# Fitting a minibinder to the charged and aromatic surface of an mRNA interferase

How can a small protein cover exposed aromatic rings while also satisfying the charged side chains beside them? That is the problem posed by this site on an mRNA interferase from the Terrabacteria group, where tryptophans and a phenylalanine lie among arginines and acidic residues.

The target sequence: MTDDAPSLQRGAIVWVDLDPTAGREQRGTRPALVVSSTDYLSSVRDLAIVVPLTSVDRRWPHHVLVEGERTGLARSSFAMTEQPRTISTTRIARRTGTAGTDTMRHVDQWLRDFLGRGRERL

The starting binder, 75 residues long: SDEMREYFEQFMNPARLVFQFNDEPPELLERFERMYEAFKADPSSFDIEAFKEVGKRVRHRRFKKVIDAFIEAVQ

Modelled complex:
């Protein structure tokens, strides 16, 4: 049973060495969820956009429970969709698993709602 | 308390994103910011009815769910 992830992909769950100047709540290695498209990651291999995870359930609707067949997380963890960050992939200390499709759909919806004009259709 | 201060801060994070990237009246964010500052100075002075009034004017449907979660937690 080897945990083999030869390339980074959307939905990967990773542990990241965060920049010490990023704020007090982000010191040390922290779990995060990769939200960059897999096509982007293939082309621009040194950057990724991630959303940090927390094990603290504060019941925010925009903190999305991370589920999936193989997340590799020891505790229930929540994606803090209001805090997307660009990181250098050299800061990824390890990869532990992958979030499920439903989790990624919910994360995507919150990201779209925060950063775009919402459900723009007509 | 320090936990409620952090909780209010976690409300302000998505609020600032929504108002930065959407067509919400910017005065509403100013009111949320003032309430946050007042809360930090004196948590017992928090005016939930004023918060609800500002929240009713927000049009962004998904952010309204975040507003509702805050109201439920502080009542």
């Amino acid at each position: 049973m080897t945990d083999d992830a030869p390339s980074l992909q959307r939905g990967a769950i990773v542990w990241v060495d965060l920049d010490p100047t990023a704020g007090r709540e982000q010191r040390g290695t922290r779990p995060a969820l990769v939200v960059s498209s897999t096509d982007y990651l293939s082309s621009v291999r040194d950057l990724a956009i991630v959303v940090p995870l927390t094990s603290v359930d504060r019941r925010w609707p925009h903190h999305v429970l991370v589920e999936g067949e193989r997340t590799g997380l020891a505790r229930s963890s929540f994606a803090m969709t209001e805090q997307p960050r660009t990181i250098s992939t050299t800061r990824i200390a390890r990869r532990t698993g992958t979030a499920g499709t439903d989790t990624m759909r919910h994360v995507d919806q919150w990201l779209r709602d925060f950063l775009g004009r919402g459900r723009e259709r007509l | 308390s320090d936990e409620m201060r952090e909780y209010f801060e976690q409300f302000m994070n998505p609020a600032r994103l929504v108002f930065q990237f959407n067509d919400e009246p910017p005065e509403l964010l100013e009111r949320f910011e003032r309430m946050y500052e007042a809360f930090k100075a004196d948590p017992s002075s928090f005016d939930i009815e004023a918060f609800k009034e500002v929240g009713k004017r927000v049009r962004h449907r998904r952010f309204k769910k975040v507003i509702d979660a805050f109201i439920e937690a502080v009542q």

All structures here are predictions, and every effect on binding is computed from them rather than measured. Each variant is made from the running best and compared with it.

## Two binder helices and the target's tryptophans

Lys65, in the binder's fourth helix, only grazes target Pro61. Is Lys65Glu tolerated without loss of predicted affinity?

Yes, and predicted affinity even improves, so the mutation is carried forward. Glu65 rests against target Trp110, and binder Leu17 gains contact with target Leu115. The extra packing may contribute, though these contacts do not establish the cause.

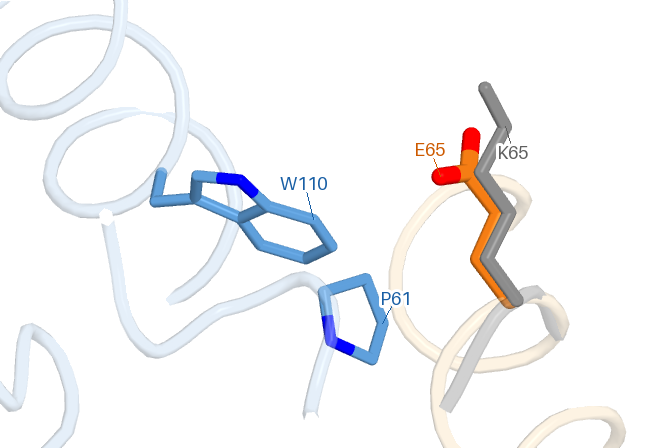
Lys65Glu, with the old side chain in gray, the new one in orange, and target Pro61 and Trp110 in blue. The close-ups each come from a single predicted structure, whose polar contacts are dashed; the text follows the consensus of the predictions, so the two can differ.

Gln10, in the binder's first helix, lies against target Arg58 and Trp60 and hydrogen-bonds to both. Is the Gln10Glu variant modelled as a stronger binder than the running best, or a weaker one?

A stronger one in the model, and it becomes the running best. Glu10 keeps the packing and the hydrogen bond to Trp60, and forms a salt bridge with Arg58. The gain probably comes from adding a complementary charge with almost no change of shape.

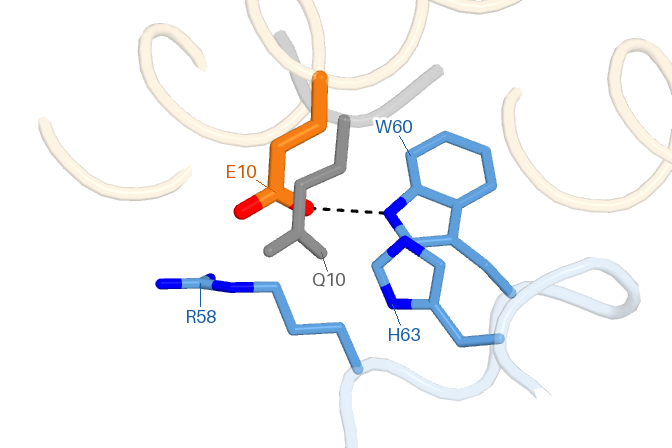
Gln10Glu beside target Arg58, Trp60 and His63.

Binder Val66, in the fourth helix, nestles among target Trp60, His62 and Trp110. Would Val66Asn help or hurt the predicted interaction?

It is predicted to hurt, so valine stays. Asn66 still touches Trp60 and hydrogen-bonds to His62, but loses Trp110. Among other shifts, the salt bridge from binder Glu6 to target Arg58 disappears. A polar amide likely suits these aromatic surroundings less well than a nonpolar side chain.

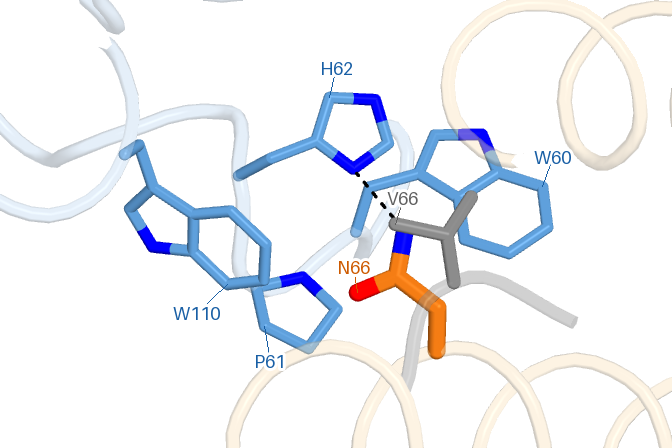
Val66Asn among target Trp60, Pro61, His62 and Trp110.

Binder Pro14, in the first helix, touches target His62, Glu82 and Phe114. Does Pro14Met make the binder stick better in the model?

No, modelled binding is worse, and proline remains. Met14 keeps His62 and Phe114 but loses Glu82, while binder Val18 parts from Phe114. The long side chain may fit this spot less neatly than the compact ring.

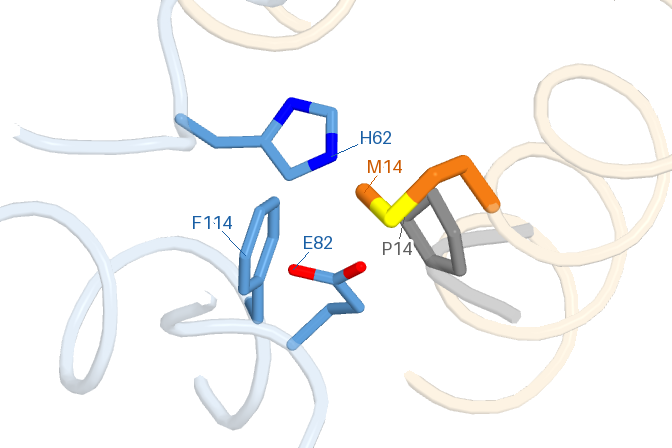
Pro14Met with target His62, Glu82 and Phe114.

## Charged side chains along the interface

Binder Glu10 pairs with target Arg58 and hydrogen-bonds to target Trp60. Can the design take Glu10Arg without losing predicted affinity?

No, predicted affinity falls sharply, and glutamate is kept. Arg10 still lies against both residues, but the salt bridge and hydrogen bond are gone, and its positive charge sits near Arg58. The lost bonds probably explain the drop, perhaps compounded by repulsion.

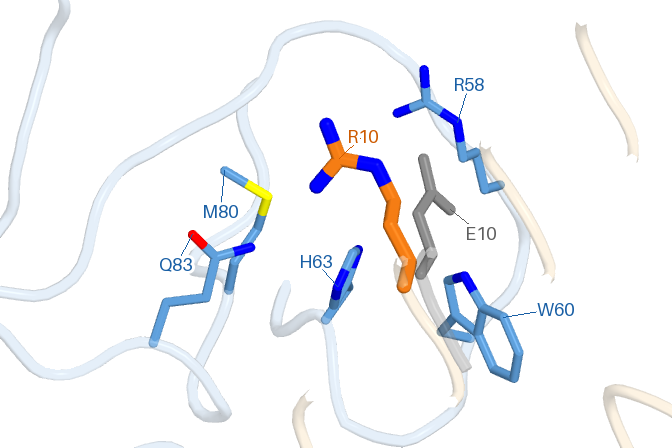
Glu10Arg with target Arg58, Trp60, His63, Met80 and Gln83.

Binder Glu65 leans on target Trp110. Which better describes the prediction for Glu65Arg: stronger than the running best, or weaker?

Neither; it is predicted to bind about equally, and Glu65 stays. Arg65 meets target Pro61 instead. Elsewhere, binder Arg62 and Asn22 gain hydrogen bonds, while binder Glu6 loses its salt bridge. Since opposite charges fare alike here, the earlier gain from glutamate is unlikely to reflect charge alone.

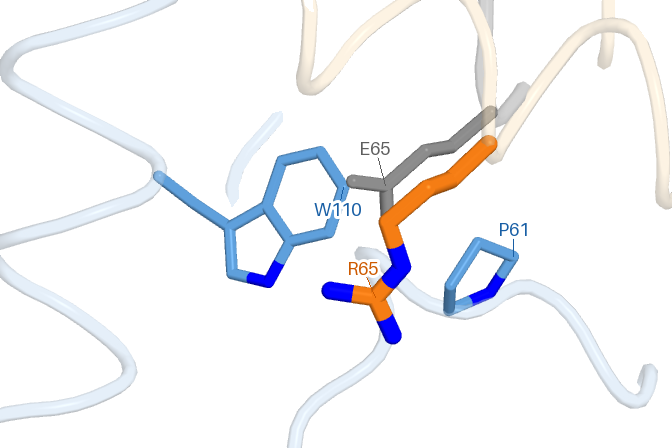
Glu65Arg beside target Pro61 and Trp110.

Would Glu10Lys, which replaces the binder's acidic partner for target Arg58 and Trp60, help or hurt the computed interaction?

It hurts badly in the computation and is dropped. Lys10 retains only the packing against Trp60. Both basic replacements lose the same salt bridge and hydrogen bond, which suggests that these bonds are what the position contributes.

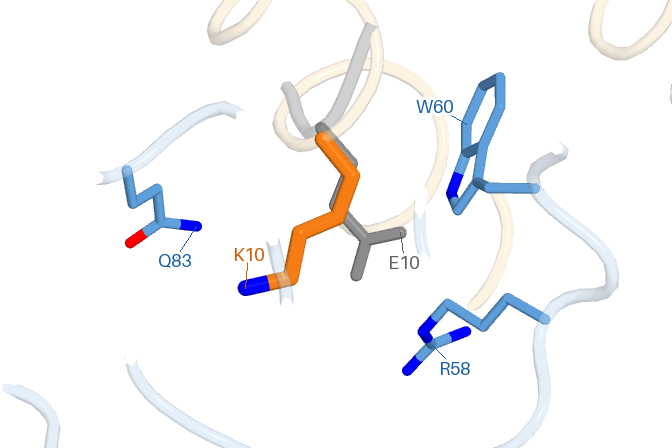
Glu10Lys near target Arg58, Trp60 and Gln83.

Binder Arg61, in the fourth helix, forms a salt bridge with target Glu120. Is Arg61Leu expected to tighten binding?

No, predicted binding stays roughly where it was, and arginine is retained. The salt bridge goes, and the backbone of Leu61 hydrogen-bonds to that of target Gly118. This charge pair near the end of the target chain seems dispensable, or else the new bond offsets its loss.

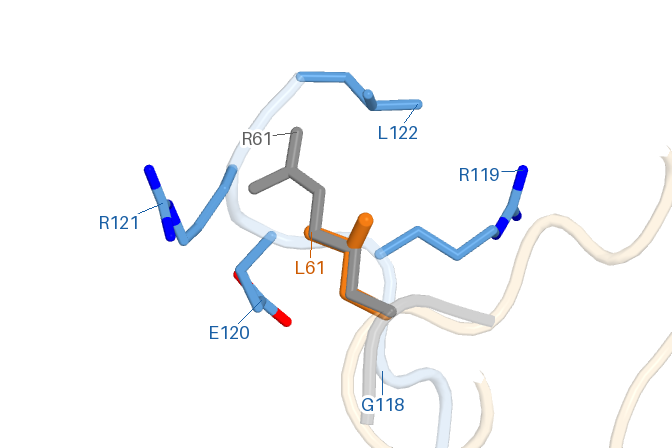
Arg61Leu alongside target Gly118, Arg119, Glu120, Arg121 and Leu122.

## The target helix and its neighbouring loops

Binder Pro14 sits where target His62, Glu82 and Phe114 meet. Is Pro14Leu tolerated with its computed affinity intact?

No, computed affinity is lost, so proline stays. Like methionine, leucine reaches His62 and Phe114 but not Glu82; binder Glu6 also loses its salt bridge to target Arg58. Extra hydrophobic bulk apparently cannot replace the fit of proline.

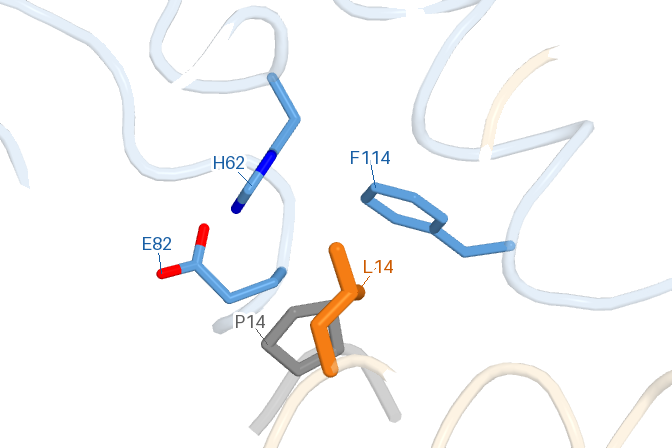
Pro14Leu with target His62, Glu82 and Phe114.

Binder Arg62, in the fourth helix, lies along target Trp110 and Asp113, forming a salt bridge with the latter. Should we expect the Arg62Ile variant to be stronger or weaker than the running best?

Much weaker, by prediction, and it is set aside. Ile62 touches both residues but cannot pair with the aspartate's charge, which points to the salt bridge as the important loss.

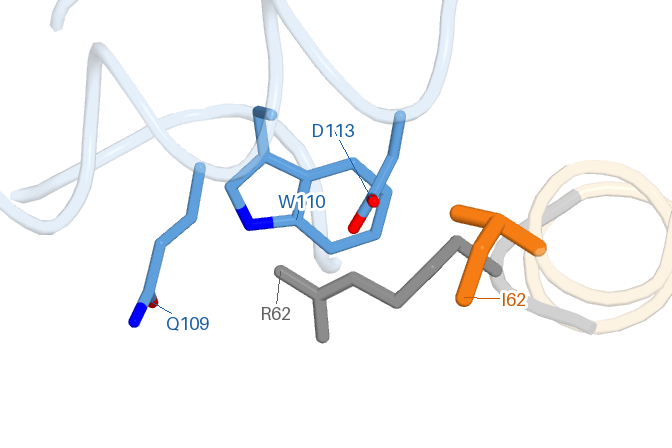
Arg62Ile beside target Gln109, Trp110 and Asp113.

Binder Ala69, further along the fourth helix, touches target Trp60. Would Ala69Tyr help or hurt the modelled interaction?

It is predicted to help, and this variant becomes the running best. Tyr69 spreads across target Arg59, Trp60 and Pro61 and hydrogen-bonds to the backbone of target Arg58, against which binder Glu6 now also rests. The ring likely covers loop surface that a methyl group cannot reach, with the hydroxyl adding a polar anchor.

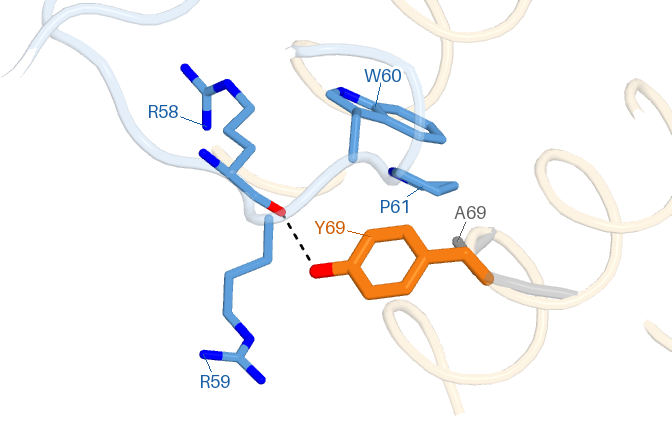
Ala69Tyr with target Arg58, Arg59, Trp60 and Pro61.

Binder Tyr7, in the first helix, presses against target Arg58 and Trp60 and hydrogen-bonds to the Arg58 backbone. Does Tyr7Arg give a better predicted grip?

No, predicted binding is far worse, and tyrosine is kept. Arg7 only skims the two residues. Losing both the ring's packing and its hydrogen bond is the likely cause, and a positive charge may be unwelcome by this basic loop.

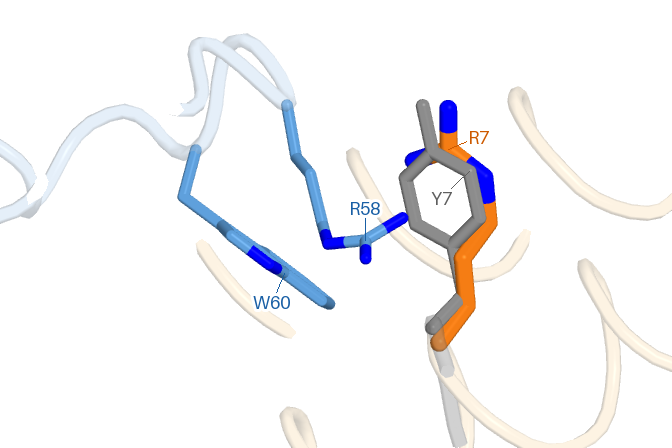
Tyr7Arg beside target Arg58 and Trp60.

Pro14Ala trims the binder ring that contacts target His62, Glu82 and Phe114. Is it tolerated without a fall in predicted affinity?

No, the predicted loss is large, and proline again remains. Ala14 keeps Glu82 and Phe114 but loses His62. Binder Glu10 and Asn13 find new contacts, while binder Tyr69 loses its hydrogen bond, suggesting that the binder settles differently. Of the residues tried here, only proline touches all three partners.

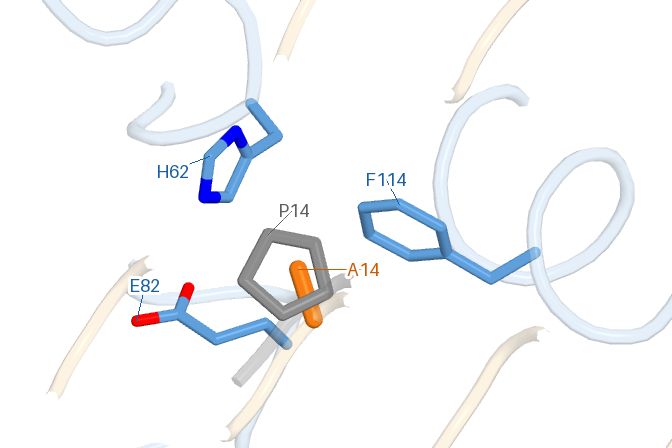
Pro14Ala with target His62, Glu82 and Phe114.

## The rim and the aromatic centre

Binder Glu3, near the start of the first helix, has only glancing contact with target Arg58. Is the Glu3Trp variant computed to be a stronger binder or a weaker one?

A far weaker one in the computation, so it is discarded. Trp3 hardly reaches Arg58 either, so its own contacts do not explain the result. The effect may be indirect, since binder Glu6 loses its packing against Arg58 and binder Tyr69 its hydrogen bond there.

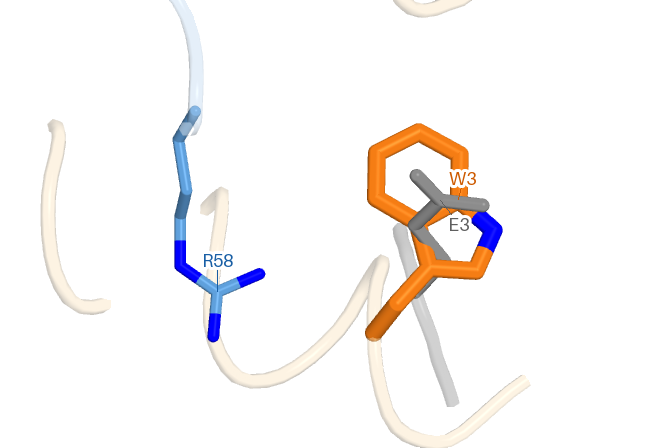
Glu3Trp near target Arg58.

Binder Arg62 contacts target Trp110 and pairs with target Asp113. Would Arg62Tyr be expected to help or hurt?

It is predicted to hurt greatly, and arginine stays. Tyr62 touches only Asp113, and a new hydrogen bond from binder Asn22 to the backbone of target Gly118 does not compensate. As with isoleucine, the missing salt bridge is the probable cause.

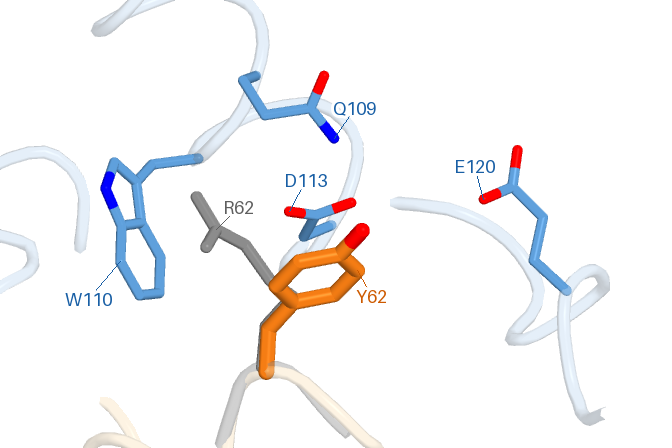
Arg62Tyr with target Gln109, Trp110, Asp113 and Glu120.

Binder Phe11, in the first helix, rests on target Trp60. Does Phe11Tyr make the modelled binder hold on better?

No, modelled binding is far worse, and phenylalanine is retained. The prediction cannot place the binder reliably, so no new contacts can be read. One possibility is that the added hydroxyl lacks room or a hydrogen-bond partner.

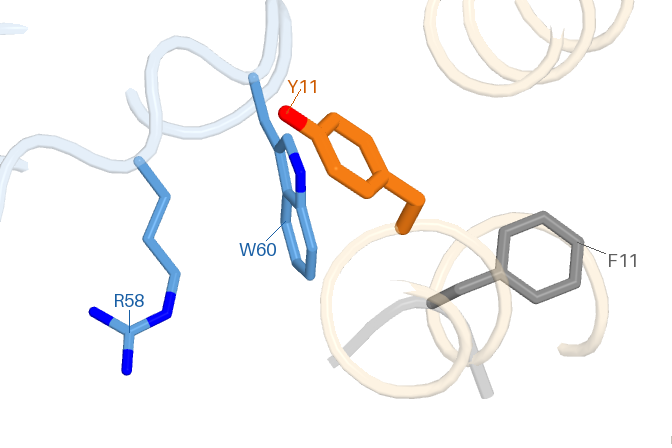
Phe11Tyr with target Arg58 and Trp60.

Phe11Arg swaps that same binder ring against target Trp60 for a flexible, charged chain. Is predicted affinity preserved?

No, predicted affinity drops steeply, and the running best stands. The arrangement of the complex is again too uncertain to interpret. Together, the two variants suggest that this position needs a nonpolar side chain, whether for the interface or for the binder's own fold.

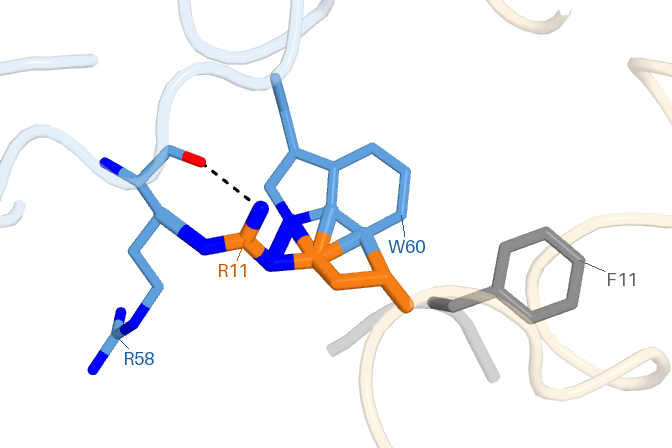
Phe11Arg with target Arg58 and Trp60.

## The whole interface

The best design overall is Gln10Glu + Lys65Glu + Ala69Tyr. It is predicted to bind far better than the start, and its interface is modelled with confidence.

Its sequence: SDEMREYFEEFMNPARLVFQFNDEPPELLERFERMYEAFKADPSSFDIEAFKEVGKRVRHRRFKEVIDYFIEAVQ

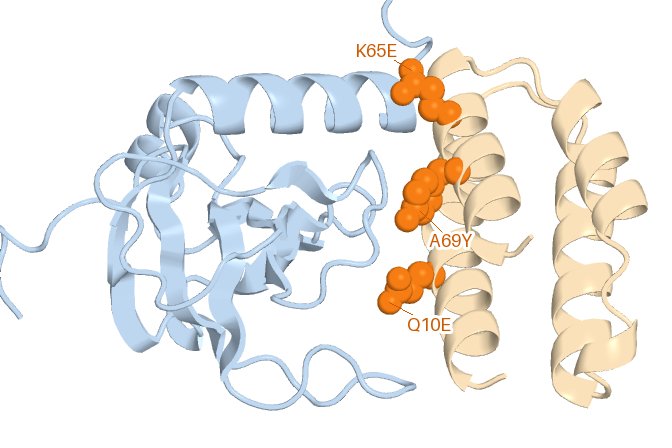
The final complex, with the target in pale blue, the binder in pale orange, and the side chains changed by Gln10Glu + Lys65Glu + Ala69Tyr as orange spheres.

What does this target want from a binder? The predictions favor surrounding target Trp60 with aromatic and nonpolar side chains: binder Tyr7, Phe11, Val66 and Tyr69, together with the untested Phe70. Both tyrosines also hydrogen-bond to the backbone of target Arg58. Proline is preferred at binder position 14, while binder Leu17, Val18 and Phe21, also untested, cover target Phe114 and Leu115.

The predictions also favor two charge pairs, binder Glu10 with target Arg58 and binder Arg62 with target Asp113. Binder positions 61 and 65 allow more latitude, accepting leucine and arginine respectively. The changes to avoid in the binder, according to the models, are positive charge at 7, 10 or 11, added polarity at 11 or 66, uncharged replacements at 62, tryptophan at 3, and exchanging Pro14 for a larger or smaller side chain.